# A nanobody against a bacterial winged helix-turn-helix domain

The surface covered by this nanobody lay mostly along one helix of the target, a bacterial winged helix-turn-helix domain, and extended onto neighbouring strands and the loop between them. Small nonpolar side chains filled the middle, with charged ones around the edges.

Target: MNLSLITREAVLAAMAECDHVGRDRFLEIYGFERARRYVLRHDGVHYDSKAIIGVAHRYVTGHPLTAGEFSGGRRTVGRLLTRLGFDVVTDGPR

Starting nanobody: QVQLVESGGGLVQAEGSLRLSCLVSGDIGSPYILGWYRQAPGKQREFVARIDFFDYAIYADSVRGRFTISKDNSKKTLYLQMGSLQPEDTAVYYCRLDSSGTYWGQGTQVTVSS

Predicted complex (target, then binder):
Amino acid sequence: MNLSLITREAVLAAMAECDHVGRDRFLEIYGFERARRYVLRHDGVHYDSKAIIGVAHRYVTGHPLTAGEFSGGRRTVGRLLTRLGFDVVTDGPR
Amino acid sequence: QVQLVESGGGLVQAEGSLRLSCLVSGDIGSPYILGWYRQAPGKQREFVARIDFFDYAIYADSVRGRFTISKDNSKKTLYLQMGSLQPEDTAVYYCRLDSSGTYWGQGTQVTVSS
Repeated sequence: MNLSLITREAVLAAMAECDHVGRDRFLEIYGFERARRYVLRHDGVHYDSKAIIGVAHRYVTGHPLTAGEFSGGRRTVGRLLTRLGFDVVTDGPR
Repeated sequence: QVQLVESGGGLVQAEGSLRLSCLVSGDIGSPYILGWYRQAPGKQREFVARIDFFDYAIYADSVRGRFTISKDNSKKTLYLQMGSLQPEDTAVYYCRLDSSGTYWGQGTQVTVSS
């Protein structure tokens, strides 16, 4: 499993798909759950960071990752998104 | 390489209208998101509106219903049509491109007099 293939453009594409189809439908289509603590925030819009990365993989390789194929934690998905220049924030008063 | 140049700012009376343009030069690729931010004196830069490569638009609550974002791909130009302008809309307005990186224009001043 090589998340390093994920590009900034692929993340933007997954976000746009999520915006277009809606959050709940997006999660349902790809089999992801709502993020519990760390979310991707862009222009005040919150995204489920694990789901976004899983779907971004499709925009690079043609195949989305399933929720079971990788970790959605701060050191994996969170670090990747931060390296690509995105805000990963905690959901709550911080 | 990639450059963003805003224009169309100026002085306008309250309740007036103004249209901002942002000319995007260089190869920006796809996917991308284009948007407008603004910064009033003494405040942080804040999101105004964005439009993605699917033409789906998102607006800040403070401008929804009054502002319309659009783009013309053939002219490589992003627009912001601003209506029902109020003094609180006074700010420097910045164009932003999100793609392989984040790019900003120099800004254009909008001043709304009461």

Both chains are numbered sequentially, without an antibody numbering scheme. All structures and outcomes described here were computed, by predicting each complex and assessing its interface, and none was measured. Each step made substitutions in the reference, the best nanobody up to that point.

## CDR2 against the helix

Step 1 was D52N. The binder's D52 rested against the target's A16, close to the like charge of D19. The variant ranked far worse and could not be placed reliably on the target. Removing an apparent repulsion might have been expected to help, and the contacts did not explain the result.

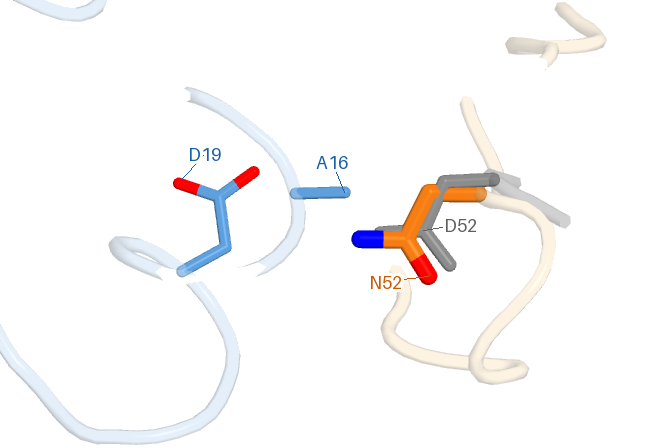
D52N near the target's A16 and D19, with the old side chain gray, the new one orange and target residues blue. Here and below, any dashes link polar atoms that lie close in one sampled model; a bond that most other predictions lack is treated as absent in the text.

Step 2, D52E, lengthened the same side chain beside A16 while keeping its charge. This was predicted to diminish binding sharply, and the complex was again uncertain. Negative charge alone was evidently insufficient, so aspartate's exact shape may have mattered.

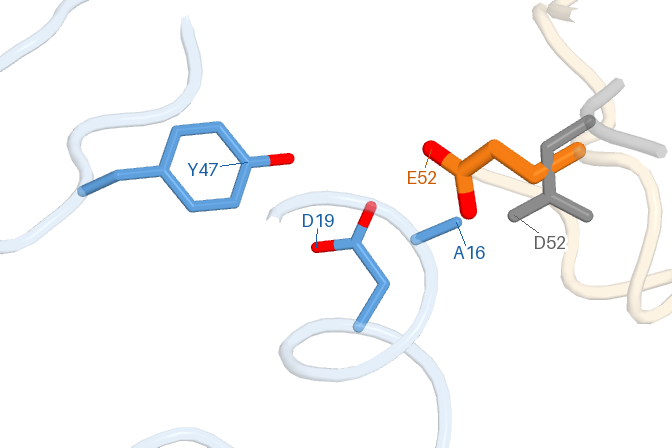
D52E with the target's A16, D19 and Y47.

## CDR3, CDR2 and the charged edges

Step 3, D98G, removed a CDR3 side chain that formed a salt bridge with the target's R8, hydrogen-bonded to H42 and lay against L12. The result was a large predicted loss, with no dependable binding mode. Glycine could replace none of those side-chain interactions and may also have loosened the loop.

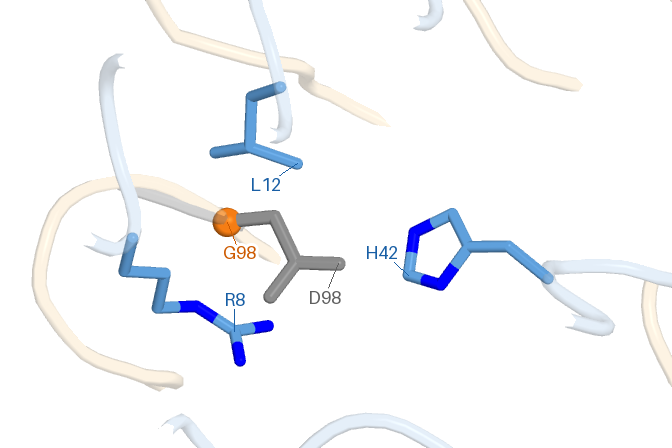
D98G laid onto the earlier design's pose, with the target's R8, L12 and H42.

In step 4, R96N replaced a CDR3 arginine that made a salt bridge with the target's D43. The variant was predicted to bind much more weakly, and its placement was unresolved. Asparagine can donate hydrogen bonds but was probably too short to reach D43.

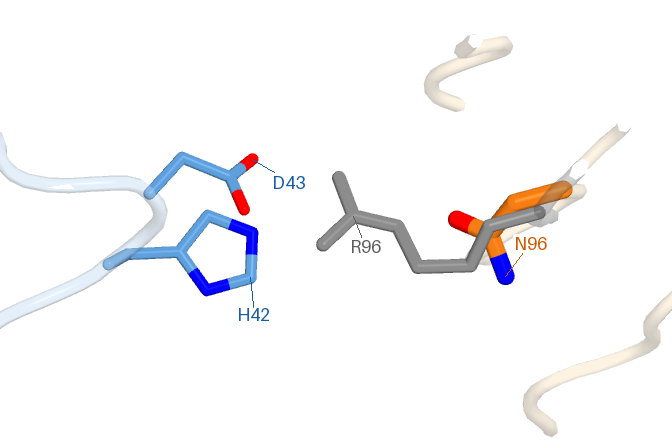
R96N beside the target's H42 and D43.

Step 5 combined Y56V and R96V, changing a CDR2 tyrosine that lay against the target's D19 and the arginine paired with D43. The pair ranked far worse and gave no trustworthy complex. Valine offered neither reach nor a polar group, but either substitution could have been responsible.

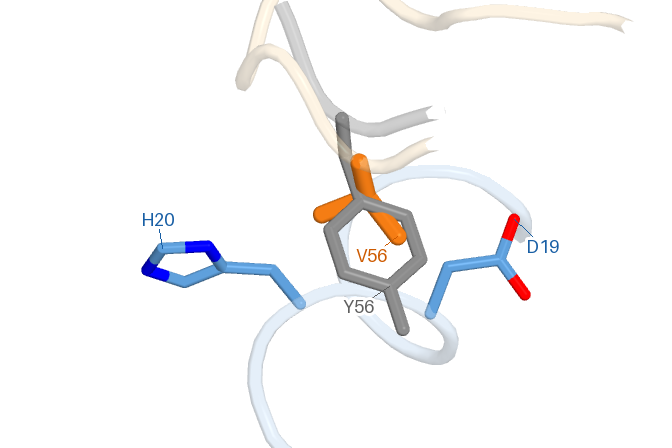
Y56V with the target's D19 and H20.

Step 6 paired F54K with R96Y. In the binder, F54 had covered the target's A16 and E17, while R96 held its salt bridge to D43. Together the substitutions were predicted to boost binding, and this design became the reference. Y96 hydrogen-bonded to D43, whereas K54 found no lasting partner. The framework's Y37 added close contact with D43, and D52 lost touch with A16. Tyrosine may have fitted well around D43, although neither substitution was tested alone.

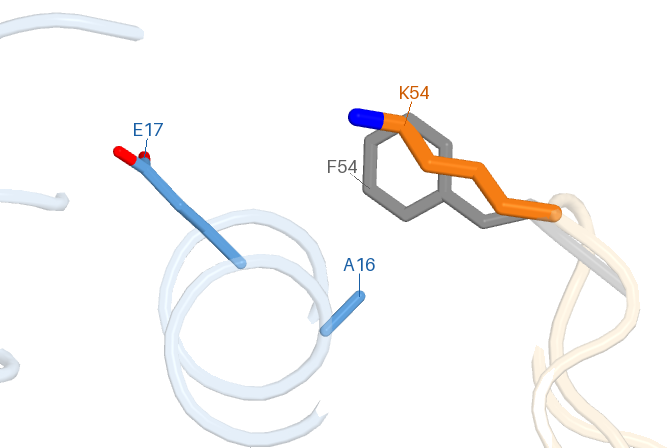
F54K beside the target's A16 and E17.

## Around the target's R8, L12 and D43

Step 7 introduced I33Y in CDR1, where isoleucine only grazed the target's L12, M15 and H42. Binding was predicted to weaken greatly, and no convincing complex emerged. Light contact need not mean spare room, and the ring may have crowded the centre of the interface.

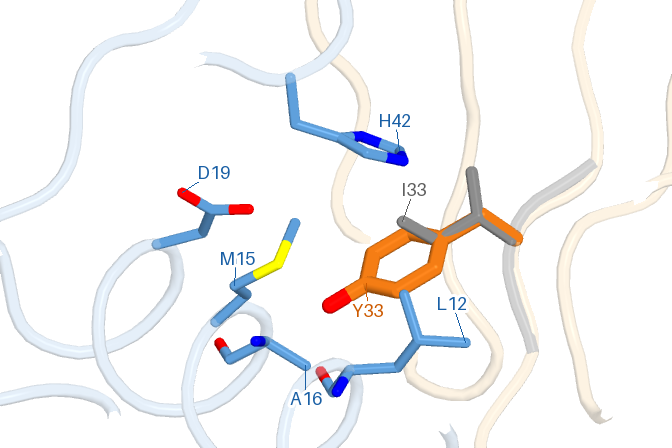
I33Y laid onto the earlier design's pose, with target residues including L12, M15 and H42.

Step 8, Y96F, removed just the hydroxyl that hydrogen-bonded to the target's D43. A large predicted loss followed, leaving the nanobody's position uncertain. Taken with the arginine, asparagine and valine variants, this suggested that position 96 needed a hydrogen-bond donor on a long side chain.

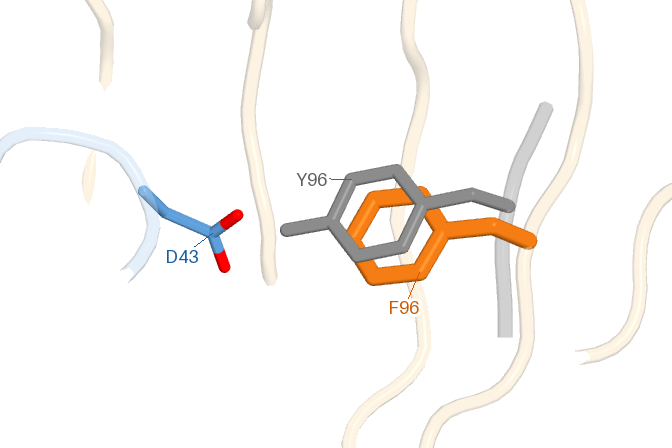
Y96F beside the target's D43.

In step 9, S100Y enlarged a CDR3 serine that brushed the target's R8 and E9. It ranked far worse, without a reliable docking arrangement. The serine's faint contacts offered little explanation, though a bulky ring could have disturbed the loop.

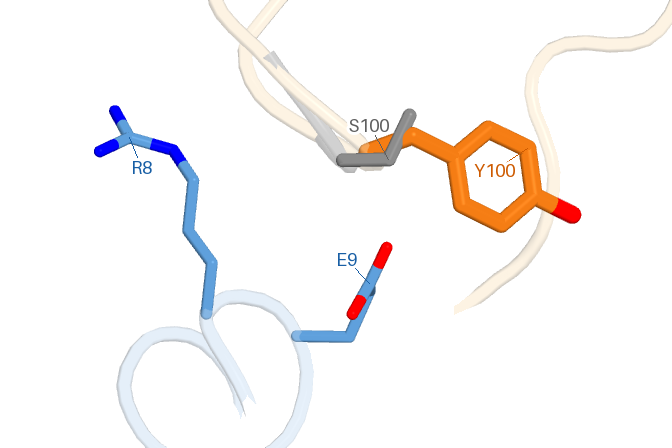
S100Y near the target's R8 and E9.

Step 10 joined Y56H to D98F, altering the tyrosine against the target's D19 and the aspartate that engaged R8, L12 and H42. The combination was predicted to diminish binding severely and could not be positioned with confidence. Losing the salt bridge was a plausible cause, as in step 3, but Y56H may have contributed.

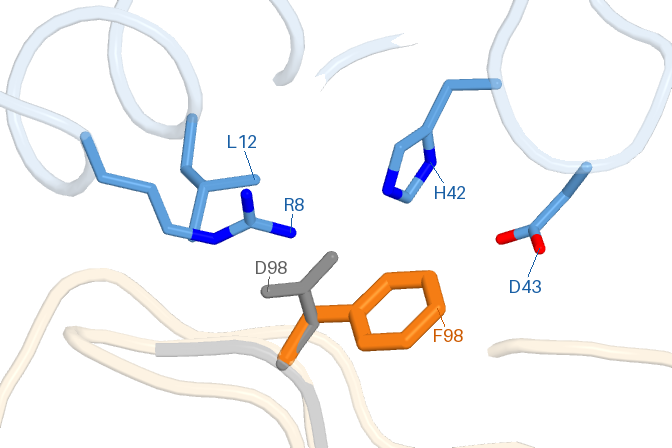
D98F laid onto the earlier design's pose, with the target's R8, L12, H42 and D43.

Step 11 was T102V, at a CDR3 threonine that hydrogen-bonded to the target's R8. The variant was predicted to bind more tightly and became the reference, retaining F54K and R96Y. V102 only skimmed R8, while the binder's R50 gained a hydrogen bond to the backbone of the target's H42. The threonine's bond was apparently dispensable, and the similarly shaped valine may have let the nanobody settle more favorably.

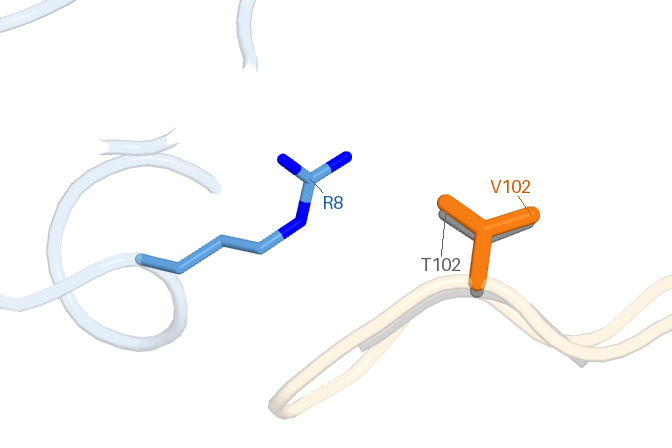
T102V beside the target's R8.

## The CDR loops along the helix

Step 12, D52V, returned to the binder's aspartate, which still sat near the target's D19 but no longer against A16. It ranked far worse, and the modelled complex was unreliable. Asparagine, glutamate and valine had all fared poorly here, hinting at a role for aspartate in shaping CDR2 that its target contacts did not reveal.

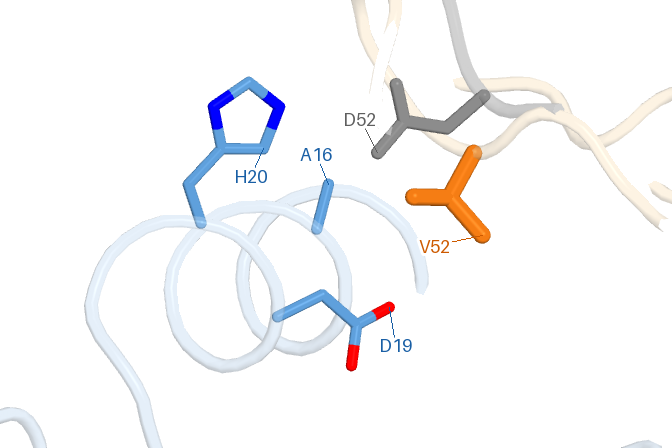
D52V laid onto the earlier design's pose, with the target's A16, D19 and H20.

Step 13 made P31Y in CDR1, where proline lay across the target's E9, L12 and A13. This brought a predicted gain, and Y31 was carried into the new reference. The tyrosine kept contact with E9 and A13, gave up L12 and reached the target's Y59, while the binder's D52 returned to A16. The ring probably helped by extending the covered surface to an aromatic neighbour.

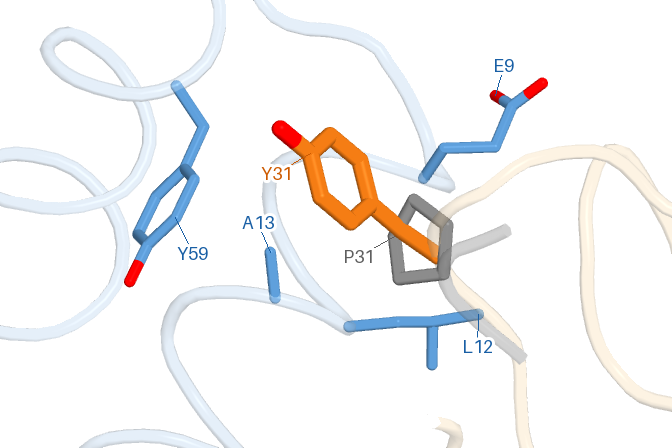
P31Y with the target's E9, L12, A13 and Y59.

Step 14 combined Y31K and R50H. The binder's Y31 touched the target's E9, A13 and Y59, and R50 in CDR2 formed salt bridges with D19 and D43 and hydrogen bonds with H42 and Y47. The variant was predicted to bind far more weakly, with no settled orientation. A shorter, mostly neutral histidine was unlikely to sustain that network, though its effect could not be separated from losing the tyrosine.

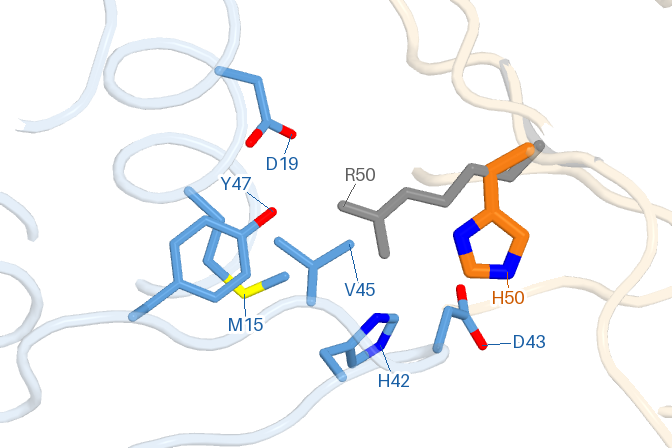
R50H laid onto the earlier design's pose, with target residues including D19, H42, D43 and Y47.

Step 15, Y31W, put a larger ring in place of the tyrosine against the target's E9, A13 and Y59. The predicted loss was large, and the binding mode doubtful. Since both proline and tyrosine had been accommodated, tryptophan may have been too broad for the site.

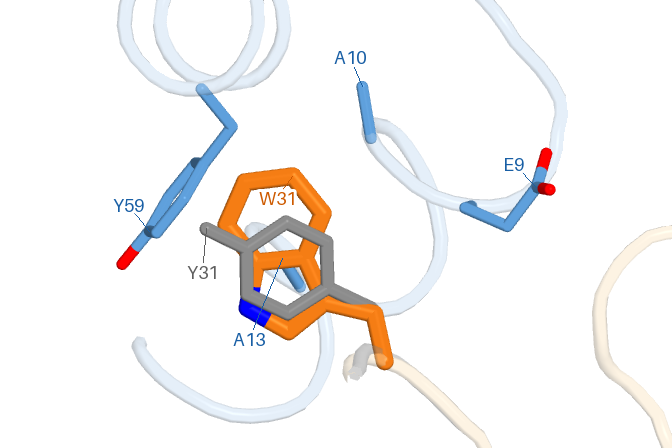
Y31W with the target's E9, A10, A13 and Y59.

Step 16 made D98N and S99T in CDR3. D98 had its salt bridge to the target's R8 and contacts with L12 and H42, while S99 lightly touched R8, E9 and L12. The pair ranked far worse. N98 still lay against L12 and hydrogen-bonded to R8 and H42, and T99 bonded to E9 and, through a backbone hydrogen bond, to R8. These bonds may have been poor compensation for the salt bridge, or branching at position 99 may have been costly in itself.

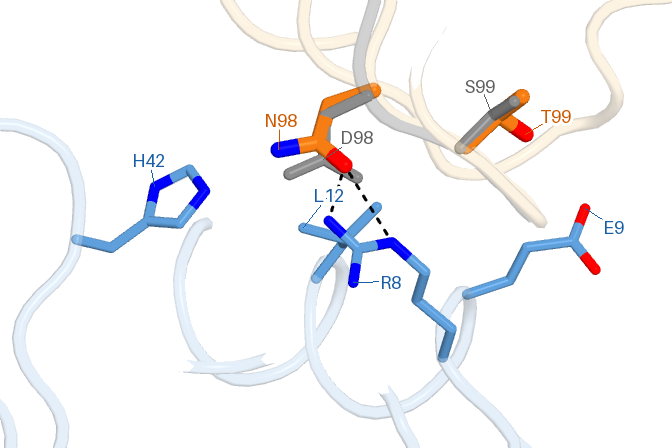
D98N and S99T with the target's R8, E9, L12 and H42.

Step 17, S99V, changed only the serine that skimmed the target's R8, E9 and L12. It was predicted to diminish binding greatly. V99 made just a glancing contact with the target's R58, suggesting that the nanobody had shifted. Valine and threonine both branch near the backbone, which this loop may have tolerated poorly, so the loss in step 16 could not be assigned to D98N alone.

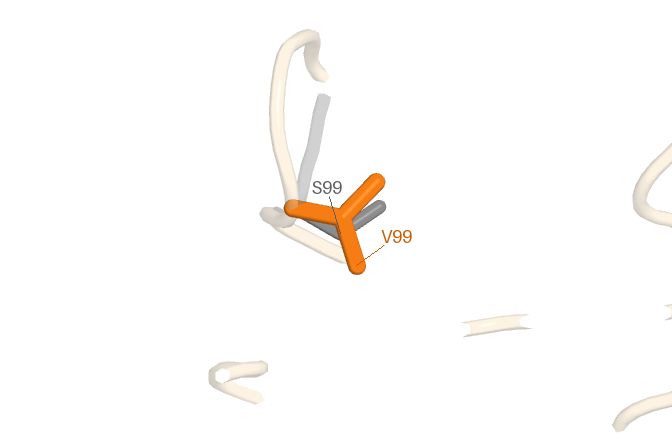
S99V with the old binder laid onto the new pose, and no target residue close enough to be drawn.

Step 18 paired Y32R with I33N in CDR1. Both original residues grazed the target's L12, and I33 also brushed M15 and H42. The design ranked far worse and lacked a credible placement. Polar side chains may have suited this largely nonpolar patch badly or reshaped the loop, and their separate effects remained unknown.

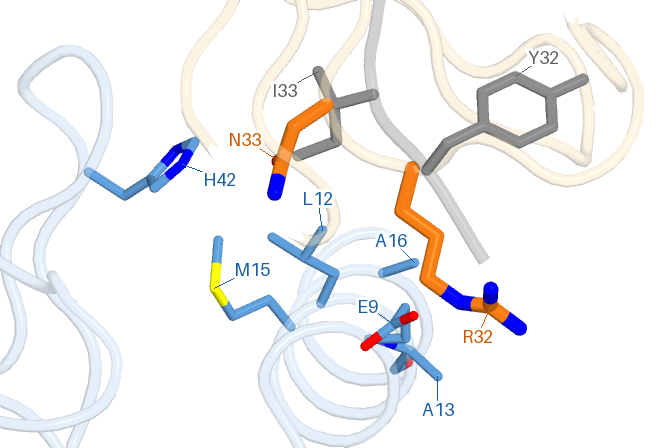
Y32R and I33N laid onto the earlier design's pose, with target residues including L12, M15 and H42.

## The interface as a whole

The best design was the reference from step 13, carrying P31Y, F54K, R96Y and T102V. It ranked far better than the starting nanobody, and its interface was predicted with confidence.

Final nanobody: QVQLVESGGGLVQAEGSLRLSCLVSGDIGSYYILGWYRQAPGKQREFVARIDFKDYAIYADSVRGRFTISKDNSKKTLYLQMGSLQPEDTAVYYCYLDSSGVYWGQGTQVTVSS

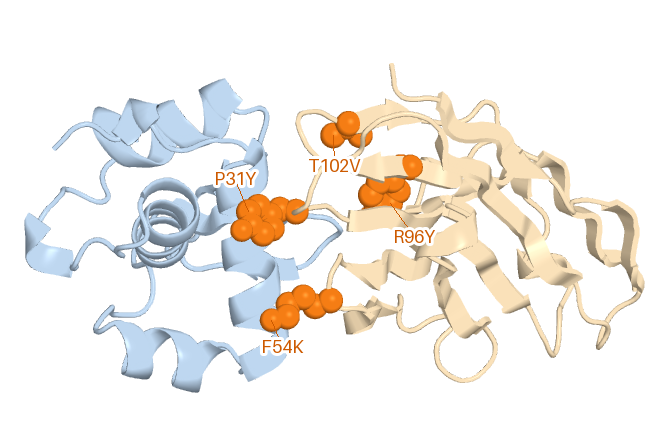
The whole final complex, with the target pale blue, the binder pale orange and side chains that differ from the start as orange spheres.

The predictions favored a binder that surrounded the target's D43 with long hydrogen-bond donors. Tyrosine or arginine served at position 96, alongside Y37 and R50, which also linked D19, H42 and Y47. At the other edge, they favored aspartate at 98, facing the target's R8 and H42. Along the helix, tyrosine at 31 covered E9 and A13 and reached Y59. The binder's F53 on A13 and A16, Y56 on D19, F47 on D43 and I58 on V45 completed the interface, although none was varied alone.

The predictions also favored keeping aspartate at 52 despite the nearby like charge, isoleucine at 33 and small serines at 99 and 100, with valine preferred to threonine at 102. They weighed against short side chains or phenylalanine at 96, removing the charge at 98, branching at 99, tyrosine at 33 or 100, and tryptophan at 31.